Target, a bacterial DUF4942 domain-containing protein: MDEFLADSLRKMNAETGLLSVLSEQFRNSLDNNFHLFDKHAFRKHEPRQEGRNVLNASLWDIMSTGLSQYPRQLVEERSAEVRKGFYKLLEDEEFVHSITYSSNSVKQVRCRFTKAKAMFEEVFDAYPA

Starting design, a 63-residue minibinder: NMSAYEIILAMLYELMEDPDEGLRDLAQDLAEVVEEEMGEEESPNSPVSFMMEEMFGLDAFRN

Backbone model:
Amino acid sequence: MDEFLADSLRKMNAETGLLSVLSEQFRNSLDNNFHLFDKHAFRKHEPRQEGRNVLNASLWDIMSTGLSQYPRQLVEERSAEVRKGFYKLLEDEEFVHSITYSSNSVKQVRCRFTKAKAMFEEVFDAYPA
Amino acid sequence: NMSAYEIILAMLYELMEDPDEGLRDLAQDLAEVVEEEMGEEESPNSPVSFMMEEMFGLDAFRN
Repeated sequence: MDEFLADSLRKMNAETGLLSVLSEQFRNSLDNNFHLFDKHAFRKHEPRQEGRNVLNASLWDIMSTGLSQYPRQLVEERSAEVRKGFYKLLEDEEFVHSITYSSNSVKQVRCRFTKAKAMFEEVFDAYPA
Repeated sequence: NMSAYEIILAMLYELMEDPDEGLRDLAQDLAEVVEEEMGEEESPNSPVSFMMEEMFGLDAFRN
């Protein structure tokens, strides 16, 4: 691990202007996730589930990242497609494993980000042929 | 001087003052997750670290 590089990155991240821009992106992404999933945001769940499960940090990282990259209006317009795509991911045993076990391993991180990215691209970038 | 964890936590603390009750609740729950991860030995592969890199384009952590 390169401690000198990490210290340099921390100094860059401490700049007031950069932190303000990142804060706006972060908040907007959380707003979108809350709008889509309400109390179930960042939690494994079924579409009609009433009880709230525990927060899943791996779902947090991919859902926050994914919904930060698209304009708010587009996310709202495509809400049904996003929800459908999300529940389809939860039917994928490989994806569920990647957010449940050894979630910090490079393999599991690559798996969940690859699959989540494909879903967001299908929803937001596609006119399917 | 701030780590990725401290940056995320600062953002979550700001959201705890949001007018929306649902967002305050969510921010509090997420802050507890971050604080638990900070109490463990740091991992460069944690979900919080990857979220910072992917969401904000701060790939200097990885490259």

The site is mostly helical. It includes the target's aromatic Phe26, Phe34, Phe42, Trp60 and Phe113, its charged Arg27, Arg43, Arg52 and Asp61, and its polar Ser64, Thr65 and Asn104. The binder meets it with three helices and their connecting loops. None of these binders has been made or assayed, so every structure and outcome is a prediction.

## Round 1: positions 8, 18, 29 and 61

The binder receives p.Ile8Asp/p.Asp18Asn/p.Asp29Phe/p.Phe61Met. Ile8 rests on target Phe26 and Trp60, Asp18 forms a salt bridge with target Arg27, and Asp29 pairs with target Arg43 and Arg52. Phe61 has no stable partner.

The variant ranks far worse than the start, and the model cannot place it reliably. Putting a charge against aromatic rings and removing the salt bridges could each do harm.

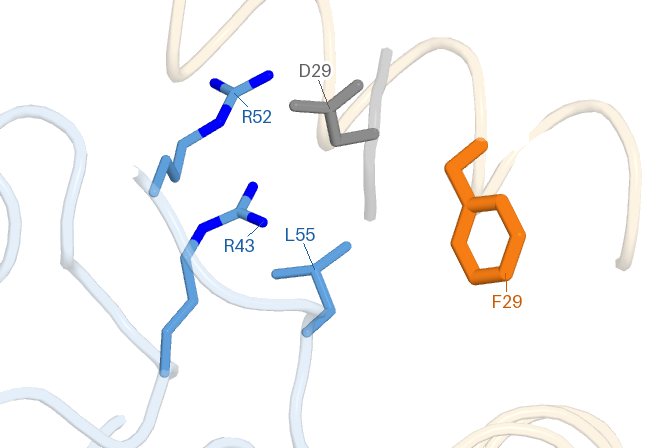
Binder p.Asp29Phe beside target Arg43, Arg52 and Leu55, with the old side chain gray, the new one orange and target residues blue. The close-ups each come from a single predicted structure, whose polar contacts are dashed; the description keeps to bonds found in a majority of the models.

## Round 2: position 55

Met55, in the binder's third helix, lies against target Phe26, Ser64, Thr65 and Ser68. The mutation is p.Met55Gln.

The ranking hardly moves. Gln55 hydrogen-bonds to Ser64 and still meets Thr65 and Ser68 but leaves Phe26, apparently an even trade of nonpolar for polar contact.

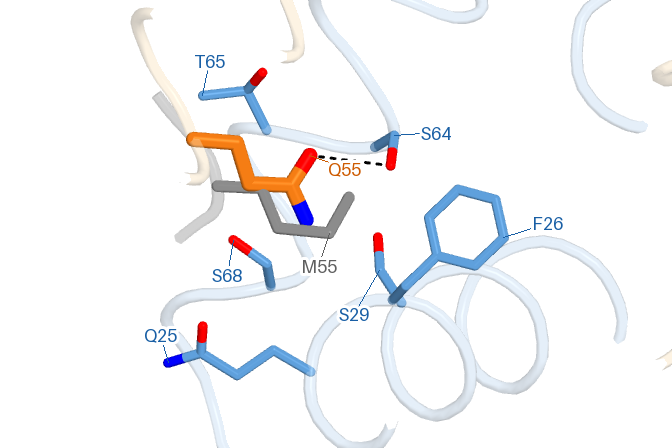
Binder p.Met55Gln with target Phe26, Ser64, Thr65 and Ser68.

## Round 3: positions 42 and 60

Next comes p.Glu42Asn/p.Ala60Trp, at two binder loop residues with no lasting target contact.

Binding is about equally likely, by the model. Neither replacement finds a steady partner, which probably explains why even a large ring adds nothing.

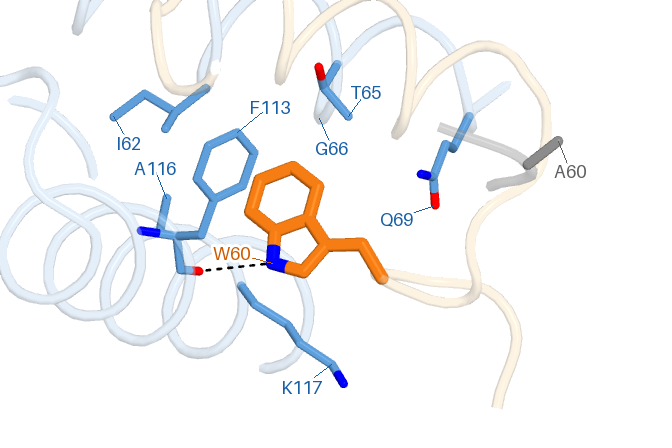
Binder p.Ala60Trp with target Ile62, Thr65 and Phe113, the old binder laid onto the new pose.

## Round 4: positions 12 and 61

In p.Leu12Val/p.Phe61Lys, the binder's Leu12 starts out touching target Phe26, while Phe61 is unengaged.

The modelled interaction stays about as strong. Val12 still reaches Phe26 and Lys61 stays free, so the shorter side chain seems sufficient. The starting design remains the running best.

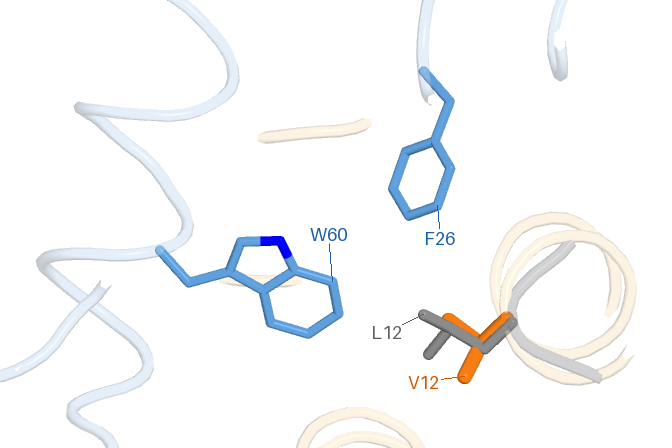
Binder p.Leu12Val with target Phe26 and Trp60, the old binder laid onto the new pose.

## Round 5: position 15

The single mutation p.Leu15Ala shortens a residue of the binder's first helix that presses on target Phe26 and Arg27.

The modelled interface improves, and this becomes the running best. Ala15 only grazes target Arg27 and Leu30. Binder Asp20 and Leu26 pick up target Phe34 and Ala41, respectively, while a few other contacts lapse. Leucine may have been too bulky to let the neighbouring parts settle.

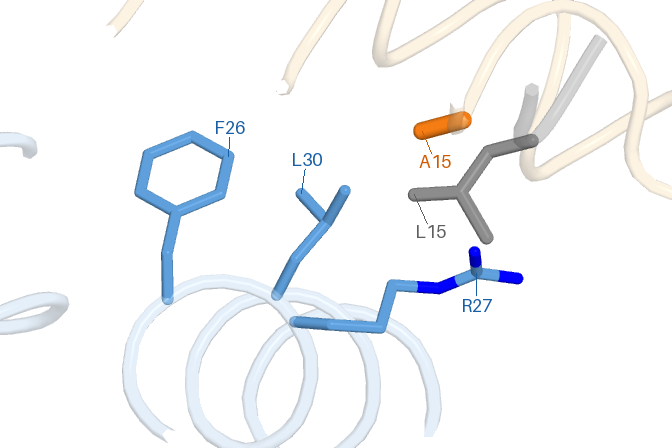
Binder p.Leu15Ala with target Phe26, Arg27 and Leu30.

## Round 6: positions 11, 46, 50 and 55

This round tries p.Met11Leu/p.Ser46Gly/p.Phe50Ala/p.Met55Gln. Binder Met11 touches target Leu22, Ser23 and Phe26; Ser46 brushes Asn104; Phe50 sits on Val109; and Met55 meets Phe26, Ser64 and Thr65.

The variant ranks level with the running best. Leu11 exchanges target Leu22 for Leu9, and Gln55 hydrogen-bonds to Ser64, while Gly46 and Ala50 make little or no contact. Either the ring at 50 is dispensable or the other mutations offset its loss.

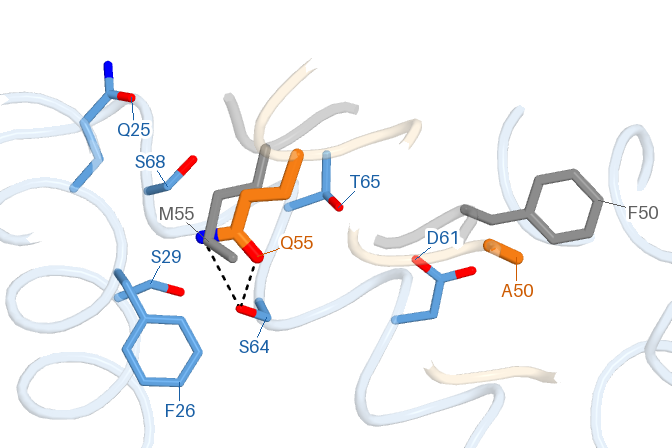
Binder p.Phe50Ala/p.Met55Gln with target Phe26, Asp61, Ser64 and Thr65.

## Round 7: positions 50 and 51

Two neighbours in the binder's third helix change in p.Phe50Val/p.Met51Leu. Phe50 contacts target Val109, and Met51 spans Trp60, Asp61 and Ser64.

The pair is expected to enhance affinity and is carried forward. Val50, though smaller, reaches target Asp61, Val109 and Phe113, while Leu51 keeps only Trp60. Compact side chains may seat this helix better, but neither mutation is tested alone.

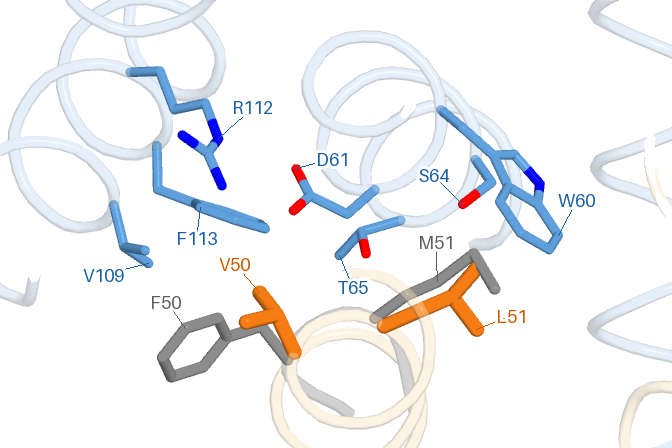
Binder p.Phe50Val/p.Met51Leu with target Trp60, Asp61, Val109 and Phe113.

## Round 8: position 18

The binder's loop residue Asp18, salt-bridged to target Arg27, undergoes p.Asp18Tyr.

By the model, the variant is less likely to bind. Tyr18 lies against Arg27 and hydrogen-bonds to it, but carries no charge. The arginine seems better served by a carboxylate.

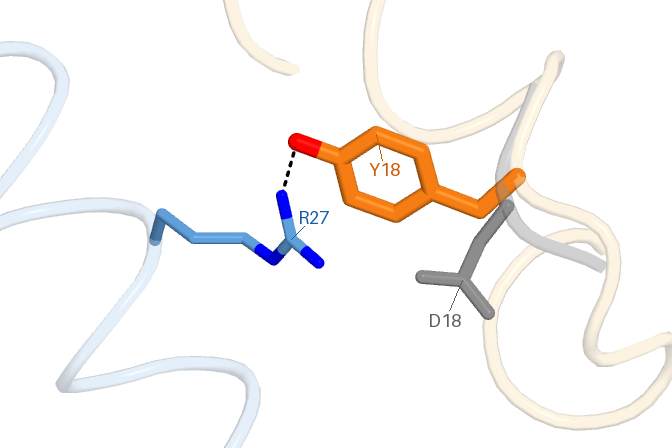
Binder p.Asp18Tyr with target Arg27.

## Round 9: positions 53 and 55

The mutations are p.Glu53Thr/p.Met55Gln. Binder Glu53 has no regular partner, and Met55 touches target Phe26, Ser64, Thr65 and Ser68.

Predicted affinity is essentially unchanged. Thr53 stays free, and Gln55 again gains the Ser64 hydrogen bond and gives up Phe26, which binder Phe56 now touches in place of target Gln25. These exchanges appear to cancel.

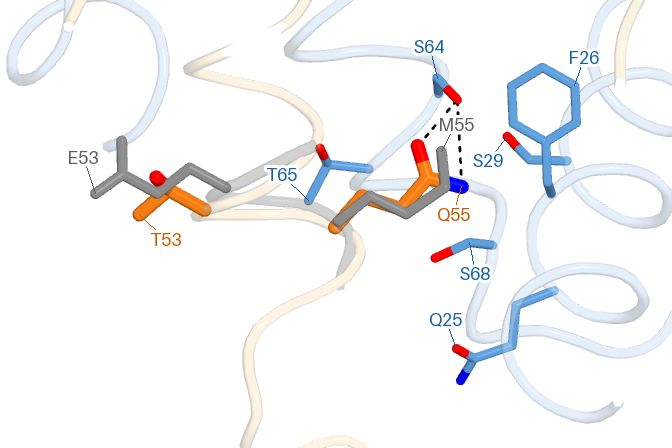
Binder p.Glu53Thr/p.Met55Gln with target Gln25, Phe26, Ser64 and Thr65.

## Round 10: positions 15 and 51

With p.Ala15Val/p.Leu51Met, the binder changes an alanine that skims target Arg27 and Leu30, and a leucine resting on Trp60.

The result ranks alongside the running best. Val15 settles on target Leu30, and Met51 regains Asp61 and Ser64. Position 15 seems to have room for valine. The tolerance of methionine hints that Val50 matters more in round 7, though Val15 clouds the comparison.

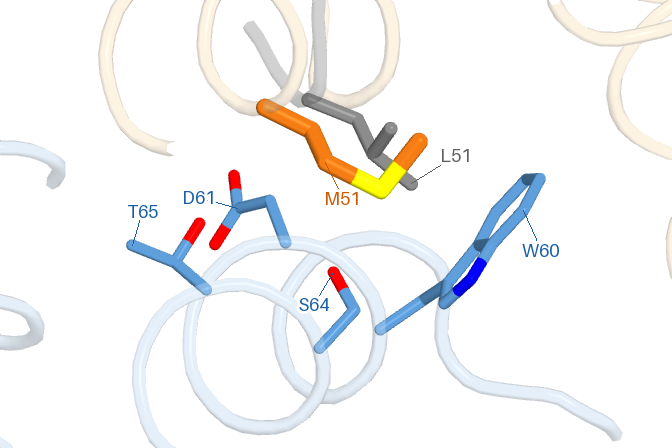
Binder p.Leu51Met with target Trp60, Asp61, Ser64 and Thr65.

## Round 11: positions 11, 23, 43 and 55

Here the set is p.Met11Leu/p.Leu23Ile/p.Ser43Asp/p.Met55Gln. Binder Met11 contacts target Leu22, Ser23 and Phe26; Leu23 meets Leu30 and Phe34; Ser43 just reaches Asn104; and Met55 lies on Phe26, Ser64, Thr65 and Ser68.

The modelled interaction gets stronger, and all four enter the running best. Leu11 keeps Ser23 and Phe26, and Ile23 keeps Phe34. Asp43 hydrogen-bonds to target Asn104, while binder Asn45 loses its bond to that residue's backbone. Gln55 bonds to target Ser64 and makes a backbone hydrogen bond with Gln25. These polar links may help, but Gln55 alone is neutral in round 2, and no single mutation can take the credit.

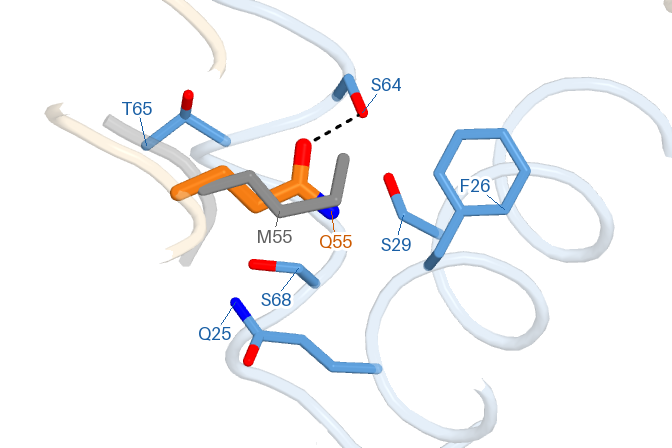
Binder p.Met55Gln with target Gln25, Ser64, Thr65 and Ser68.

## Round 12: position 30

Leu30 of the binder's second helix nestles among target Phe42, Leu55 and Trp60. It is replaced in p.Leu30Phe.

The modelled interface deteriorates sharply. Phe30 keeps those partners and adds target Leu30, but binder Asp29 loses its salt bridge to target Arg52. The ring probably overfills the pocket and displaces its neighbour.

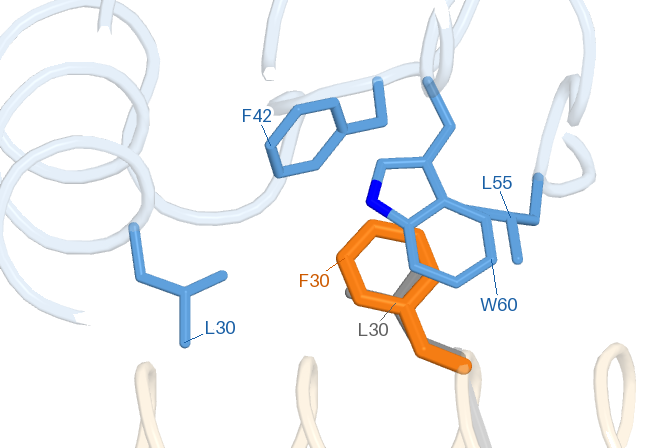
Binder p.Leu30Phe with target Leu30, Phe42, Leu55 and Trp60.

## Round 13: positions 11, 34, 50 and 55

The variant carries p.Leu11His/p.Val34Ala/p.Val50Leu/p.Gln55Asp. Binder Leu11 touches target Ser23 and Phe26, Val34 touches Trp60, and Val50 touches Val109 and Phe113. Gln55 is hydrogen-bonded to target Gln25 and Ser64.

Binding becomes much less likely, by the model. His11 adds a hydrogen bond to Ser23, but the pose shifts: Ala34 and Asp55 lose contact, Leu50 moves to target Asn104, and binder Asp43 loses its bond there. Giving up several anchors together likely outweighs the new bond.

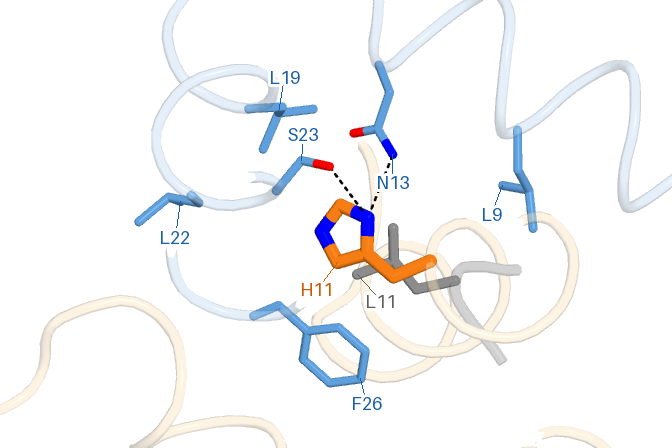
Binder p.Leu11His with target Leu22, Ser23 and Phe26.

## Round 14: positions 46 and 62

Two binder loop residues change in p.Ser46Ala/p.Arg62Asp. Ser46 lightly touches target Asn104, and Arg62 has no consistent contact.

This design ranks better and takes over as the running best. Ala46 still only brushes Asn104 and Asp62 stays free, although binder Val48 now meets target Trp60. The mutated residues' own contacts do not explain the gain.

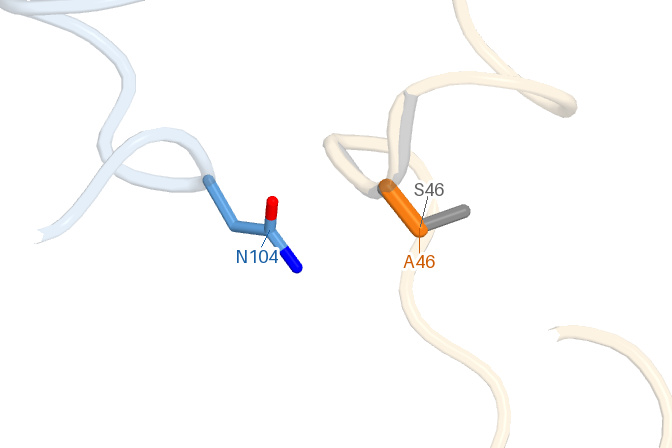
Binder p.Ser46Ala with target Asn104.

## Round 15: positions 7, 12, 13 and 15

The binder's first helix takes p.Ile7Met/p.Leu12Ile/p.Tyr13Leu/p.Ala15Gly. Ile7 grazes target Leu22, Leu12 lies on Phe26 and Trp60, Tyr13 covers Asp2 and Leu5, and Ala15 meets Arg27.

The set is expected to reduce affinity. Met7 finds target Leu18 and Ile12 keeps both rings, but Leu13 and Gly15 lose their partners. Those losses, and glycine's tendency to loosen a helix, are plausible causes.

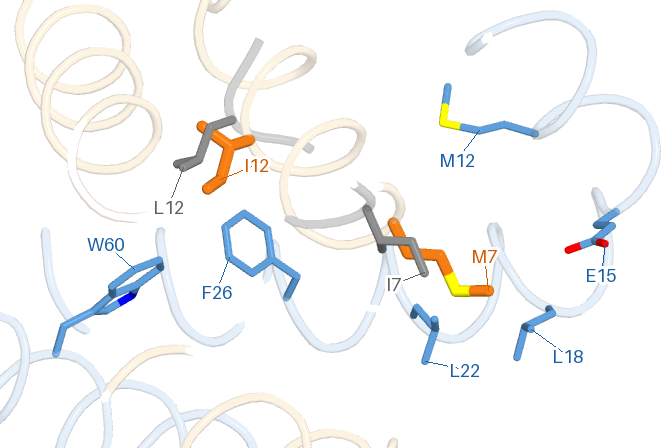
Binder p.Ile7Met/p.Leu12Ile with target Leu18, Leu22, Phe26 and Trp60.

## Round 16: positions 6, 13, 43 and 51

This round applies p.Glu6Leu/p.Tyr13Leu/p.Asp43Met/p.Leu51Arg. Binder Glu6 is unengaged, Tyr13 contacts target Asp2 and Leu5, Asp43 bonds to Asn104, and Leu51 lies on Trp60, Asp61 and Ser64.

The variant ranks much worse, with no dependable pose to inspect. A long, charged arginine may fit poorly against Trp60, and methionine cannot replace the aspartate's hydrogen bond, but the causes are not separable.

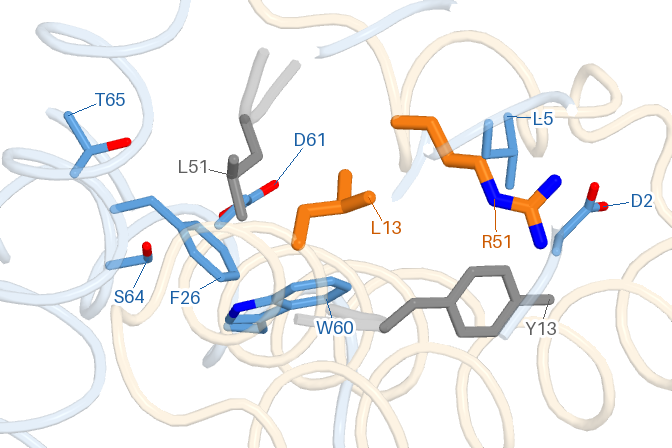
Binder p.Tyr13Leu/p.Leu51Arg with target Asp2, Leu5, Trp60 and Asp61, the variant laid onto the earlier design's pose.

## Round 17: positions 43, 46, 50 and 55

Four starting residues return in p.Asp43Ser/p.Ala46Ser/p.Val50Phe/p.Gln55Met. Binder Asp43 bonds to target Asn104, which Ala46 brushes. Val50 sits on target Val109 and Phe113, and Gln55 bonds to Gln25 and Ser64.

The modelled interaction gets far weaker. Ser46 and Phe50 keep the same partners and Met55 regains Phe26, but the hydrogen bonds from 43 and 55 vanish. Binder Val33 and Val48 also leave target Trp60. The four replaced residues appear to matter as a group.

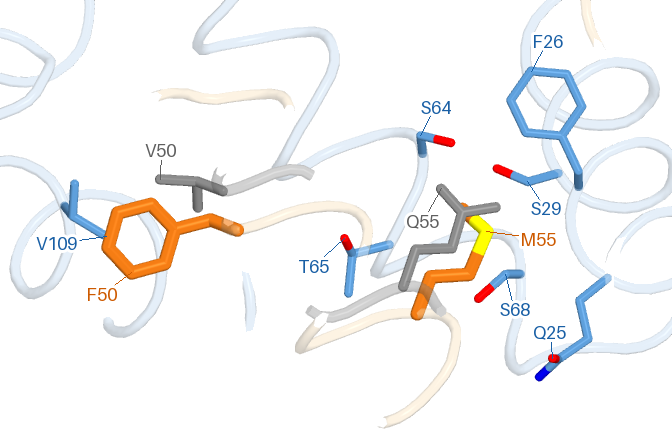
Binder p.Val50Phe/p.Gln55Met with target Gln25, Phe26, Ser64 and Val109.

## Round 18: positions 10, 11, 23 and 45

The mutations are p.Ala10Lys/p.Leu11Phe/p.Ile23Leu/p.Asn45Asp. Binder Ala10 touches target Leu9, Leu11 touches Ser23 and Phe26, Ile23 touches Phe34, and Asn45 touches Asn104.

The ranking holds roughly steady, and the running best stays. Lys10 loses Leu9, Phe11 adds target Leu22, Leu23 adds target Leu30, and Asp45 remains on Asn104. These positions seem tolerant, or their gains and losses balance.

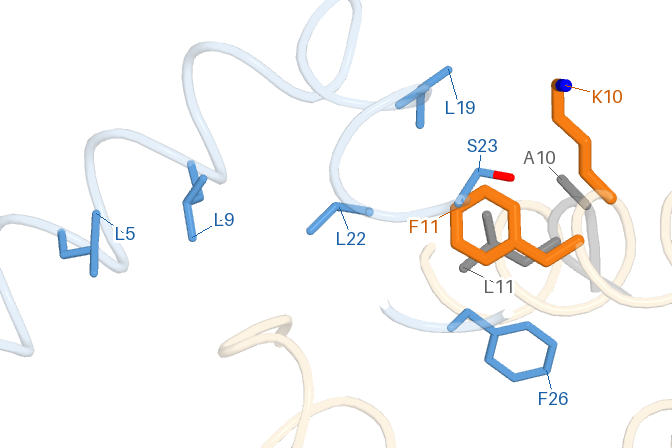
Binder p.Ala10Lys/p.Leu11Phe with target Leu9, Leu22, Ser23 and Phe26.

## What the target wants

The best design overall comes from round 14: NMSAYEIILALLYEAMEDPDEGIRDLAQDLAEVVEEEMGEEEDPNAPVSVLMEEQFGLDAFDN

It carries p.Met11Leu/p.Leu15Ala/p.Leu23Ile/p.Ser43Asp/p.Ser46Ala/p.Phe50Val/p.Met51Leu/p.Met55Gln/p.Arg62Asp, ranks far better than the start and has a confidently predicted interface.

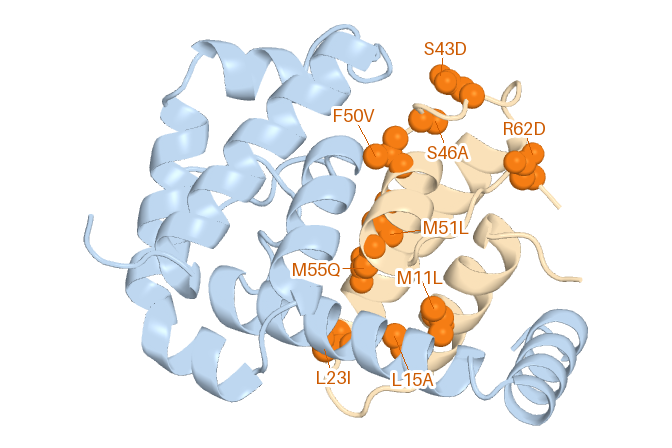
The final complex, with the target pale blue, the binder pale orange and side chains that differ from the start as orange spheres.

The predictions favor nonpolar cover for target Phe26 and Trp60, supplied by binder Ile8, Leu11, Leu12, Leu30, Val33, Val34, Val48, Leu51 and Phe56. Size matters: the model prefers leucine to phenylalanine at binder position 30 and alanine to leucine at 15. Val50 appears to suit target Val109 and Phe113, while position 23 takes either leucine or isoleucine against target Phe34.

Around that core, the predictions favor acidic residues at binder 18 and 29, facing target Arg27 and the Arg43/Arg52 pair. Binder Asp43 at target Asn104, Gln55 at Ser64 and Tyr13 at Asp2 and Leu5 are worth keeping, though their support comes only from combined mutations.

The clearest things to avoid, by the model, are a bulky ring at binder 30 and loss of the charge at 18. Charges at 8 or 51, aspartate at 55 and glycine at 15 are also suspect, each appearing only in a set that ranks worse.